# Nanobody substitutions against a Tissierellia transcriptional repressor

The target is a transcriptional repressor from a Tissierellia bacterium, possibly just one domain of it. The nanobody sits on a mostly helical site, bordered by strand and loop residues. All structures and binding outcomes here are computed, and none comes from an experiment.

Target sequence: MDIKKQLTQHGYKLTKPRQLIIDVLQDNHDRLLSVESLYEALDRAIDLSTVYRNLEVLDACGLIYRVQSGDKSLFKLICQTDHHHHLICLQCGSTQVIDYCPLPELGQIARQHDFEVAAHTLEVFGYCRDCRTRP

Starting nanobody: QVQLQESGGGLVQPGGSLRLSCAASGSISDRVLVGWYRQAPGKQREPVAISISGDRIHYAEPVKGRFTISRDNAQNKVYLQMNSLKPEDTAVYYCWLDNLDTESTSWGQGTQVTVSS

This is the structural model for those sequences.
């Protein structure tokens, strides 16, 4: 996925604050980040409202996942290579790629309902090995 | 460029309440982030509450549970209800608005809130 191309297609530019946010998300491609973790990873160099604004832009452009966990929104860049599915830890945000795609089965179900599949997701949420002892 | 005008500031005793209002000259929609910042003497301006598209709200930790942001898109107004006020809440409070489509930010002139016995 070409990040600059996706931004341009939605009427946005790749600004410096936006690139810095993308860089942090790329550096942490193996986990979900909260807004607070992202803000601290940026060394608080970008105003918090600007971080929120840019996350809304990236989400609208289909460049990030957003997952709601309680009162927190968690974020991750969408993979630029193959379409992948993930096991996602709700406590620490770690992610693991799984080698399973349900699209063949979903395609069959959709045809039974005269429905055209345009997109799908499969994410499995739980607790990783380190977080499983949570009370 | 949207113009913003705050009102509702003043002097209040610790434990008291104030409601700030911000009138916007243009449309407020789900494509607009709105919120409140504050600046205490000698400190950097800091976020207080941010209303994000789709009913998501962020509060700074020191005000969580005491302050409530709301907006009235039909009247183009943003509110900040401040309860259980403490002396450390003393600051100039700024309304702000960020338009996601134009990527522009607007700030109000500020309203003084003073919490003192």
């Amino acid at each position: 996925m070409d990040i600059k191309k996706q931004l341009t297609q939605h009427g946005y530019k790749l600004t410096k604050p936006r690139q810095l946010i993308i860089d942090v998300l790329q550096d942490n491609h193996d986990r979900l980040l909260s807004v607070e973790s992202l803000y601290e990873a940026l060394d608080r160099a970008i105003d918090l409202s600007t971080v929120y604004r840019n996350l809304e832009v990236l989400d609208a452009c289909g460049l990030i996942y957003r997952v709601q966990s309680g009162d927190k929104s968690l974020f991750k860049l969408i993979c630029q290579t193959d379409h992948h599915h993930h096991l996602i830890c709700l406590q620490c945000g770690s992610t693991q790629v799984i080698d399973y795609c349900p699209l063949p089965e979903l395609g069959q179900i959709a045809r039974q309902h005269d429905f055209e599949v345009a997109a799908h997701t499969l994410e499995v949420f739980g607790y990783c090995r380190d977080c499983r002892t949570r009370p | 460029q949207v113009q913003l005008q705050e009102s509702g500031g003043g002097l209040v005793q610790p434990g008291g309440s104030l409601r700030l209002s911000c009138a916007a000259s243009g449309s407020i929609s789900d494509r607009v982030l709105v919120g409140w910042y504050r600046q205490a003497p000698g400190k950097q301006r800091e976020p207080v509450a941010i209303s994000i598209s789709g009913d998501r709200i962020h509060y700074a930790e020191p005000v969580k549970g005491r302050f409530t942001i709301s907006r009235d898109n039909a009247q183009n107004k943003v509110y900040l209800q401040m309860n259980s006020l403490k002396p450390e809440d003393t600051a100039v409070y700024y309304c702000w608005l960020d338009n996601l489509d134009t990527e522009s930010t607007s700030w109000g002139q500020g309203t003084q809130v003073t919490v003192s016995s």

Numbering is sequential along each chain, not by an antibody scheme. The site centers on the target's helical L48, S49, T50, Y52, R53, E56 and V57, with Y12, R18, D47 and R66 around them.

At the start, the binder's L33, P47, I50, I52 and H58 cover the patch around target L48 and Y52. Binder Y37 hydrogen-bonds to target D47 and S49, and binder R31 to target Y12. Among the charges, binder D98 and E103 pair with target R53, E103 also with target R18, and binder R56 with target E56. Each step below modifies the working design, the best so far, and is compared with it.

## Step 1: N99→S + L100→M

The predicted effect of N99→S + L100→M on binding is favorable. In CDR3, N99 has no lasting contact, whereas serine grazes target R53. L100 lies against target R53 and E56, while methionine lies against E56 and V57. Its longer, flexible chain may reach the hydrophobic valine more easily, though the credit cannot be divided. Both substitutions enter the working design.

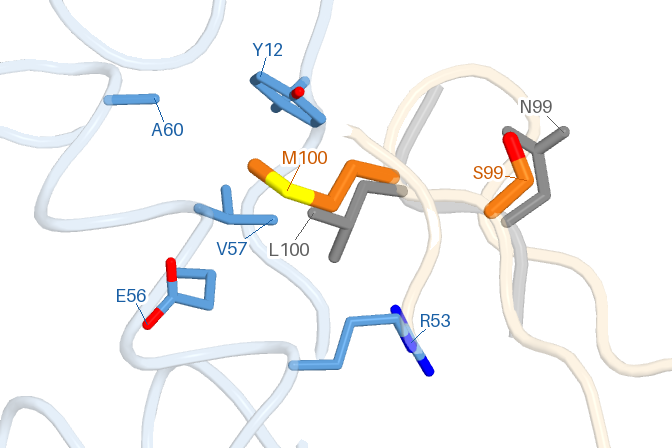
L100→M and N99→S near target R53, E56 and V57, with old side chains gray, new ones orange and target residues blue. Throughout, dashed lines are the polar contacts of just the one model drawn; the description keeps to bonds found in a majority of the models.

## Step 2: S53→T + D101→P

For this binder, S53→T + D101→P is predicted to hinder binding. Neither S53 in CDR2 nor D101 in CDR3 steadily touches the target, and the variant cannot be placed reliably, so contacts offer no explanation. Proline restricts the backbone and might distort CDR3. The pair is dropped.

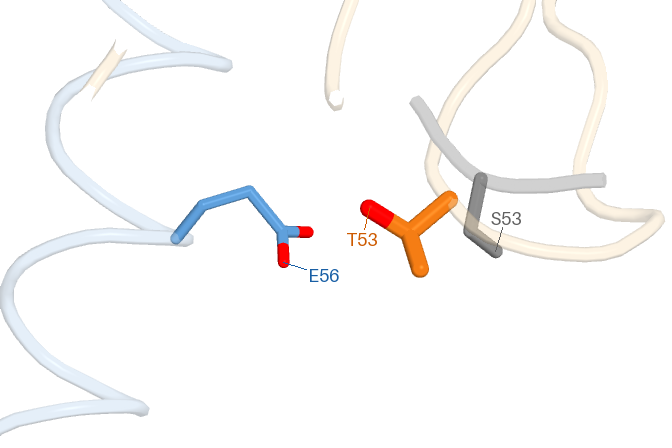
Binder S53→T beside target E56.

## Step 3: R31→L + E103→D

In the R31→L + E103→D variant, the modelled interaction is greatly weakened, and its pose is uncertain. Leucine cannot make the hydrogen bond from R31 in CDR1 to target Y12. Aspartate keeps the charge of E103 in CDR3 but is shorter, and may fail to bridge target R18 and R53. Either could be responsible, and neither is kept.

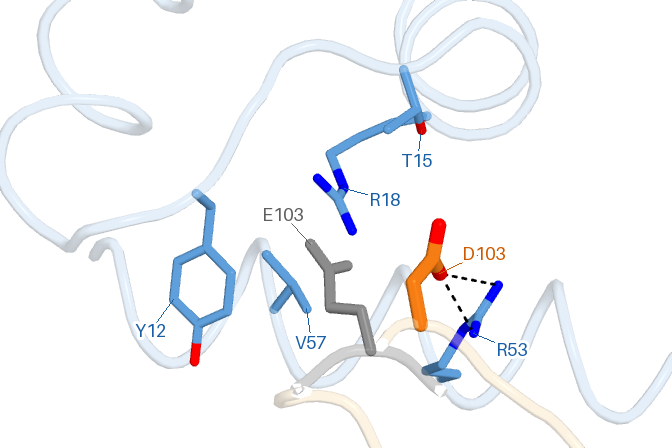
Binder E103→D with target Y12, R18 and R53.

## Step 4: R56→S + D98→L

Judged against the working design, the R56→S + D98→L variant's predicted hold is far looser. No dependable pose emerges. R56 in CDR2 forms a salt bridge with target E56, despite lying against the like-charged target R66, and D98 in CDR3 pairs with target R53. Both replacements are uncharged, so lost charge pairing is a plausible cause. The working design stands.

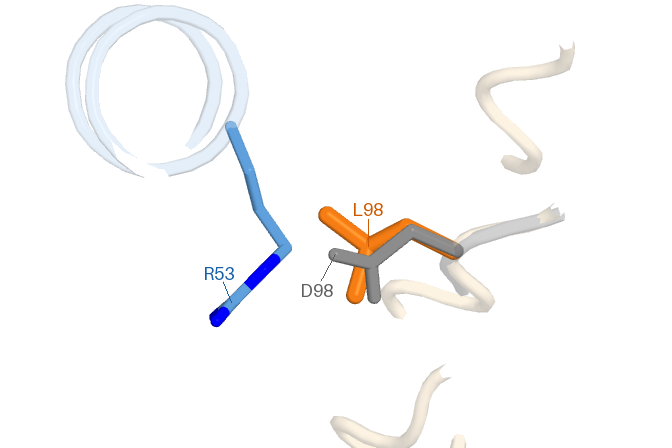
Binder D98→L by target R53, with the variant laid onto the earlier pose.

## Step 5: H58→K + M100→L

Computed binding after H58→K + M100→L is much weaker, with no trustworthy placement. H58 in CDR2 rests against target L48 and Y52 and hydrogen-bonds to the tyrosine, and lysine swaps its ring for a flexible, charged chain. Leucine at 100 may give up methionine's contact with target V57, but it was present at the start, which makes lysine the likelier culprit. Both are discarded.

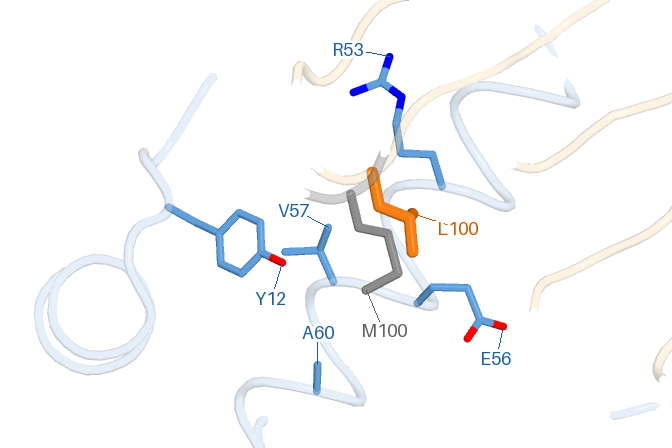
Binder M100→L near target R53, E56 and V57.

## Step 6: S53→T + T105→K

The effect of S53→T + T105→K on predicted binding is strongly favorable. Neither original residue holds a steady contact. Now T53 in CDR2 hydrogen-bonds to target E56, while K105 in CDR3 forms a salt bridge with target D47 and hydrogen-bonds to target S49 and T50. Binder E103 also settles against target R53.

Lysine's length and terminal charge appear well suited to this cluster of oxygen atoms, although neither substitution is tested alone. Threonine's presence here suggests that proline was the problem in step 2. Both are carried forward.

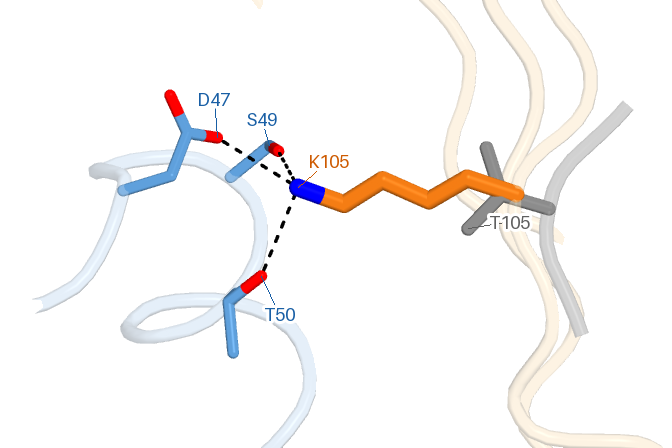
Binder T105→K with target D47, S49 and T50.

## Step 7: E103→Q

For this binder, E103→Q is expected to hinder binding severely. Glutamate lies against target Y12 and R53 and forms salt bridges with target R18 and R53, whereas glutamine only brushes R53. The backbone of binder M100 also loses a hydrogen bond to target Y12. The side chains are nearly the same size, so this lone substitution points to the negative charge as an anchor for CDR3. E103 stays.

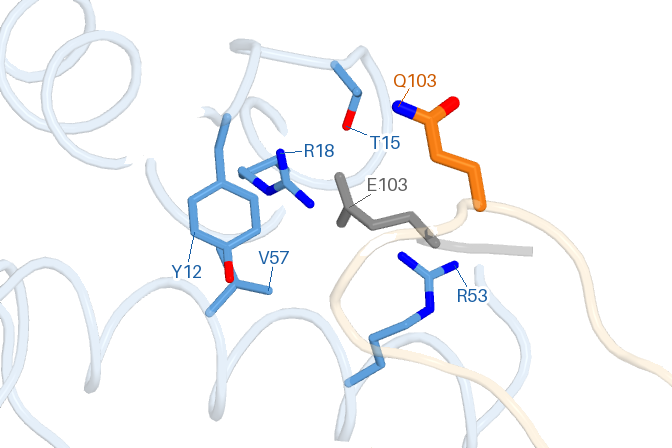
Binder E103→Q with target Y12, R18 and R53.

## Step 8: R31→I + S99→N

In the R31→I + S99→N variant, the predicted interaction is much weakened, and the model finds no convincing pose. Isoleucine cannot hydrogen-bond to target Y12 as R31 does. Asparagine restores the starting residue in place of a serine that only skims target R53, so the loss of arginine seems the more probable cause. Neither is retained.

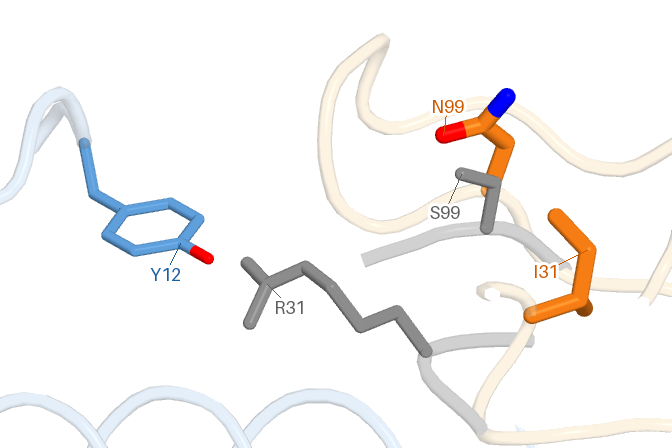
Binder R31→I and S99→N, shown with target Y12.

## Step 9: I50→K + T53→Y

Against the working design, the modelled hold of I50→K + T53→Y is far looser, and the placement is unreliable. I50 in CDR2 nestles against target L48, S49 and Y52, where lysine would bring a charge into a largely nonpolar contact. Tyrosine may be too large to reproduce the hydrogen bond from T53 to target E56. The pair is set aside.

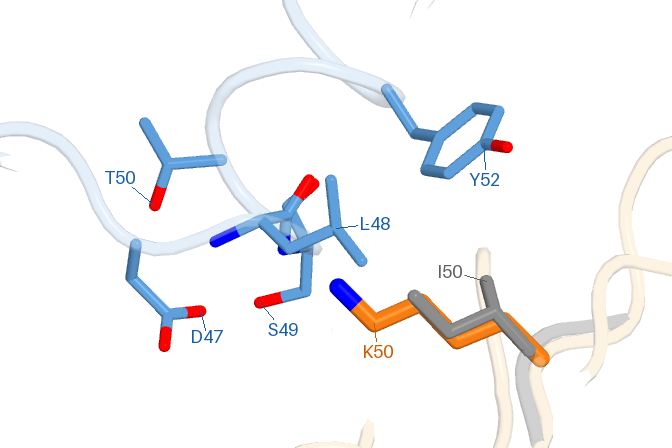
Binder I50→K by target L48, S49 and Y52, with the variant laid onto the earlier pose.

## Step 10: R56→E + H58→F

Predicted binding after R56→E + H58→F is weaker. The binder's new glutamate forms a salt bridge with target R66 and a hydrogen bond to target S73, but it now sits near the like charge of target E56, arginine's former partner. Phenylalanine keeps histidine's contact with target L48 and Y52 without the hydrogen bond. The charge reversal seems to trade one repulsion for another, and neither substitution is adopted.

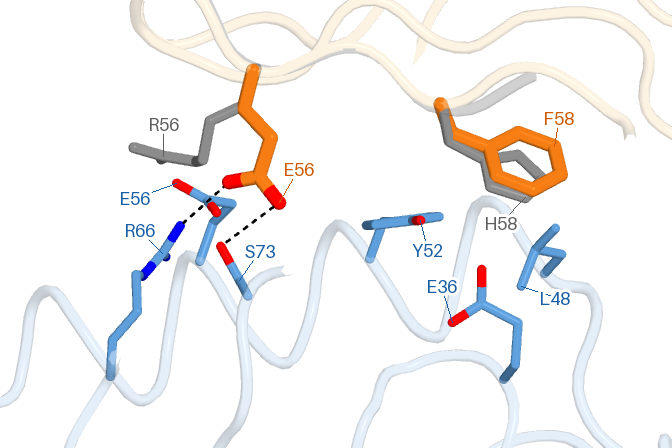
Binder R56→E and H58→F among target L48, Y52, E56, R66 and S73.

## Step 11: I50→L + I52→H

The computed effect of I50→L + I52→H is strongly detrimental. Leucine still meets target S49 and Y52 but loses L48. Histidine, also in CDR2, stays against target Y52 and exchanges isoleucine's packing against target E56 for a hydrogen bond. The bond from the M100 backbone to target Y12 disappears too. Close nonpolar fit may matter more here than an added polar contact. Both isoleucines remain.

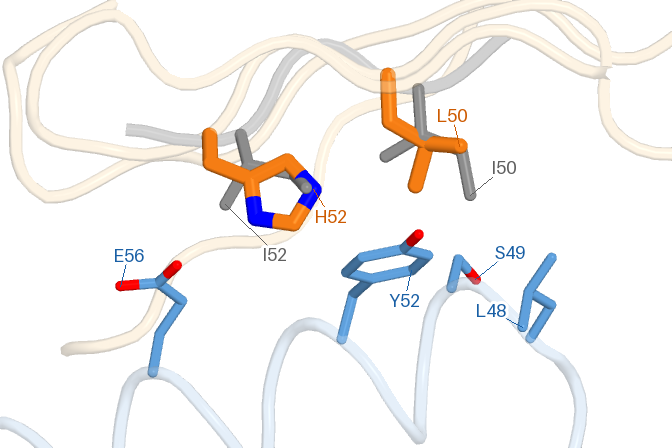
Binder I50→L and I52→H against target L48, S49, Y52 and E56.

## Step 12: D98→L + K105→A

For this binder, D98→L + K105→A is predicted to hinder binding greatly, leaving no credible pose. Leucine cannot replace the salt bridge from D98 to target R53, and alanine has neither the reach nor the charge that lysine offers target D47, S49 and T50. D98→L again accompanies a large loss, though never on its own. The working design is unchanged.

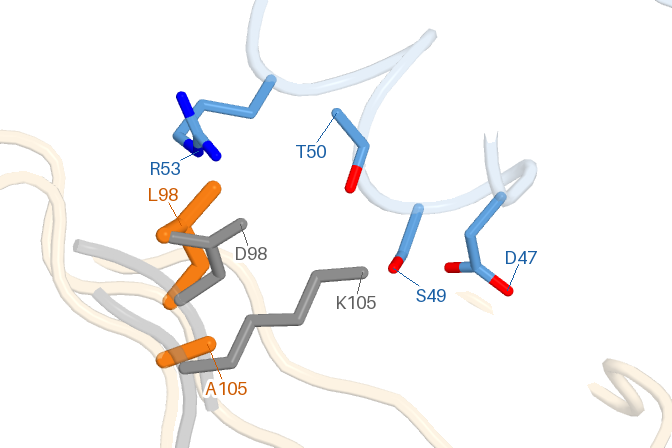
Binder K105→A and D98→L by target D47, S49, T50 and R53, with the variant laid onto the earlier pose.

## Step 13: V34→A + H58→W

In the V34→A + H58→W variant, the modelled interaction is roughly preserved. Position 34 in CDR1 makes no steady contact with either side chain. Tryptophan covers target L48 and Y52 as histidine does, without the hydrogen bond. A ring may therefore matter more than that bond, which would point toward R56→E as the cause of the loss in step 10. With no clear gain, the pair is not kept.

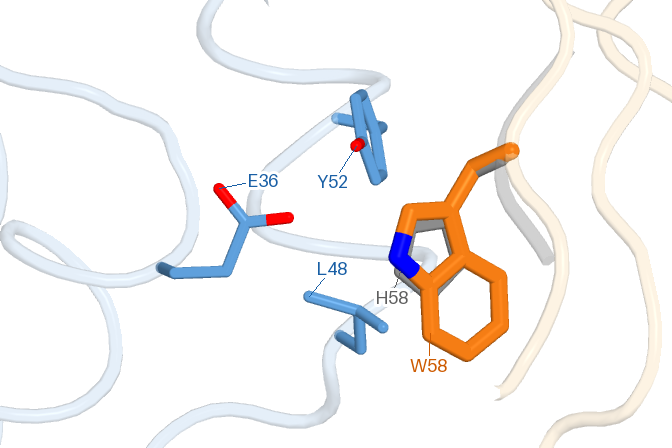
Binder H58→W with target L48 and Y52.

## Step 14: W96→F

Compared with the working design, the W96→F variant's predicted hold is firmer. Both rings at this CDR3 position rest against target S49, so the contacts do not explain the gain. The smaller ring may simply fit more comfortably. F96 joins the working design.

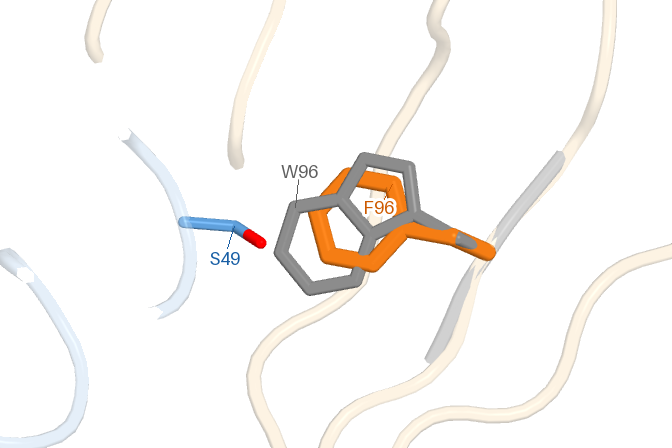
Binder W96→F beside target S49.

## Step 15: R56→Y + K105→T

Expected binding after R56→Y + K105→T is much weaker. Tyrosine leans against target Y52 and gives up arginine's contacts with target E56 and R66. Threonine abandons lysine's bonds to target D47, S49 and T50. Binder R45 picks up a salt bridge with target D47, but binder Y37 loses that residue, and binder T53 loses its hydrogen bond to target E56. The polar network seems to loosen around both acids, and the pair is dropped.

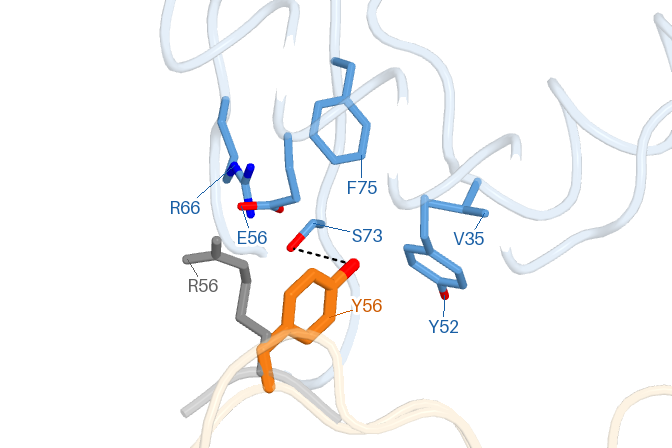
Binder R56→Y near target Y52, E56 and R66.

## Step 16: R31→Y + S99→T

The predicted effect of R31→Y + S99→T is strongly detrimental, and the pose is unresolved. Tyrosine can hydrogen-bond, but may lack the flexibility with which R31 reaches target Y12. Threonine adds a branch where S99 lightly meets target R53. Every variant lacking R31 fares badly, though each carries another substitution as well. Neither is kept.

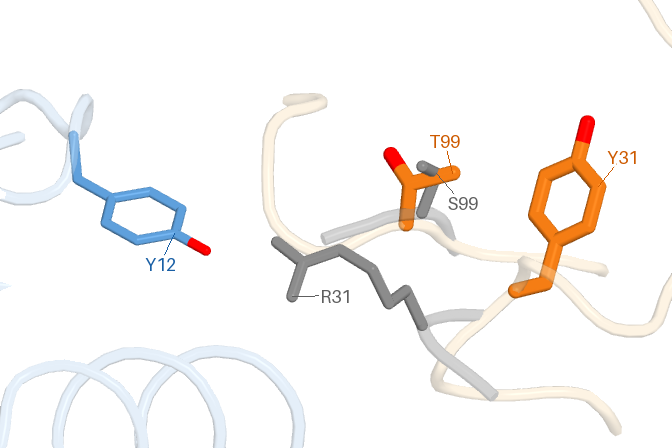
Binder S99→T and R31→Y, shown with target Y12.

## The final design

The best design is that of step 14, carrying S53→T + W96→F + N99→S + L100→M + T105→K. Its predicted binding is far stronger than the starting nanobody's, and its interface is modelled with confidence.

Final sequence: QVQLQESGGGLVQPGGSLRLSCAASGSISDRVLVGWYRQAPGKQREPVAISITGDRIHYAEPVKGRFTISRDNAQNKVYLQMNSLKPEDTAVYYCFLDSMDTESKSWGQGTQVTVSS

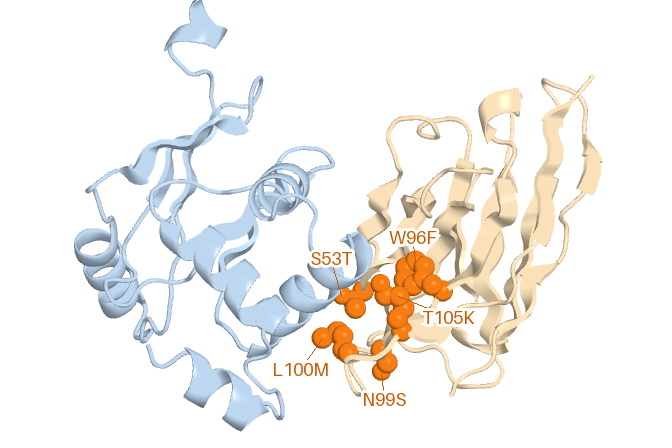
The final complex, with the target pale blue, the binder pale orange and side chains that differ from the start as orange spheres.

## What this target wants from a binder

The predictions favor matched charges around a snug nonpolar center. The clearest case is glutamate at binder 103, facing target R18 and R53. Paired substitutions also support aspartate at 98 for target R53, lysine at 105 for target D47, S49 and T50, and arginine at 56 with threonine at 53 for target E56. Arginine at 31 appears to suit target Y12.

For the patch around target L48 and Y52, the models favor isoleucines at binder 50 and 52 and a ring at 58. They prefer phenylalanine to tryptophan at 96, and methionine at 100, reaching target V57, together with serine at 99. Binder L33, Y37 and P47 also contact the target but are never varied.

The predictions argue against neutralizing E103 and, less directly, against shortening it, removing the other paired charges, replacing R31, putting lysine on the nonpolar patch or placing proline at 101. A new hydrogen bond or salt bridge does not guarantee a predicted gain when existing contacts are given up for it.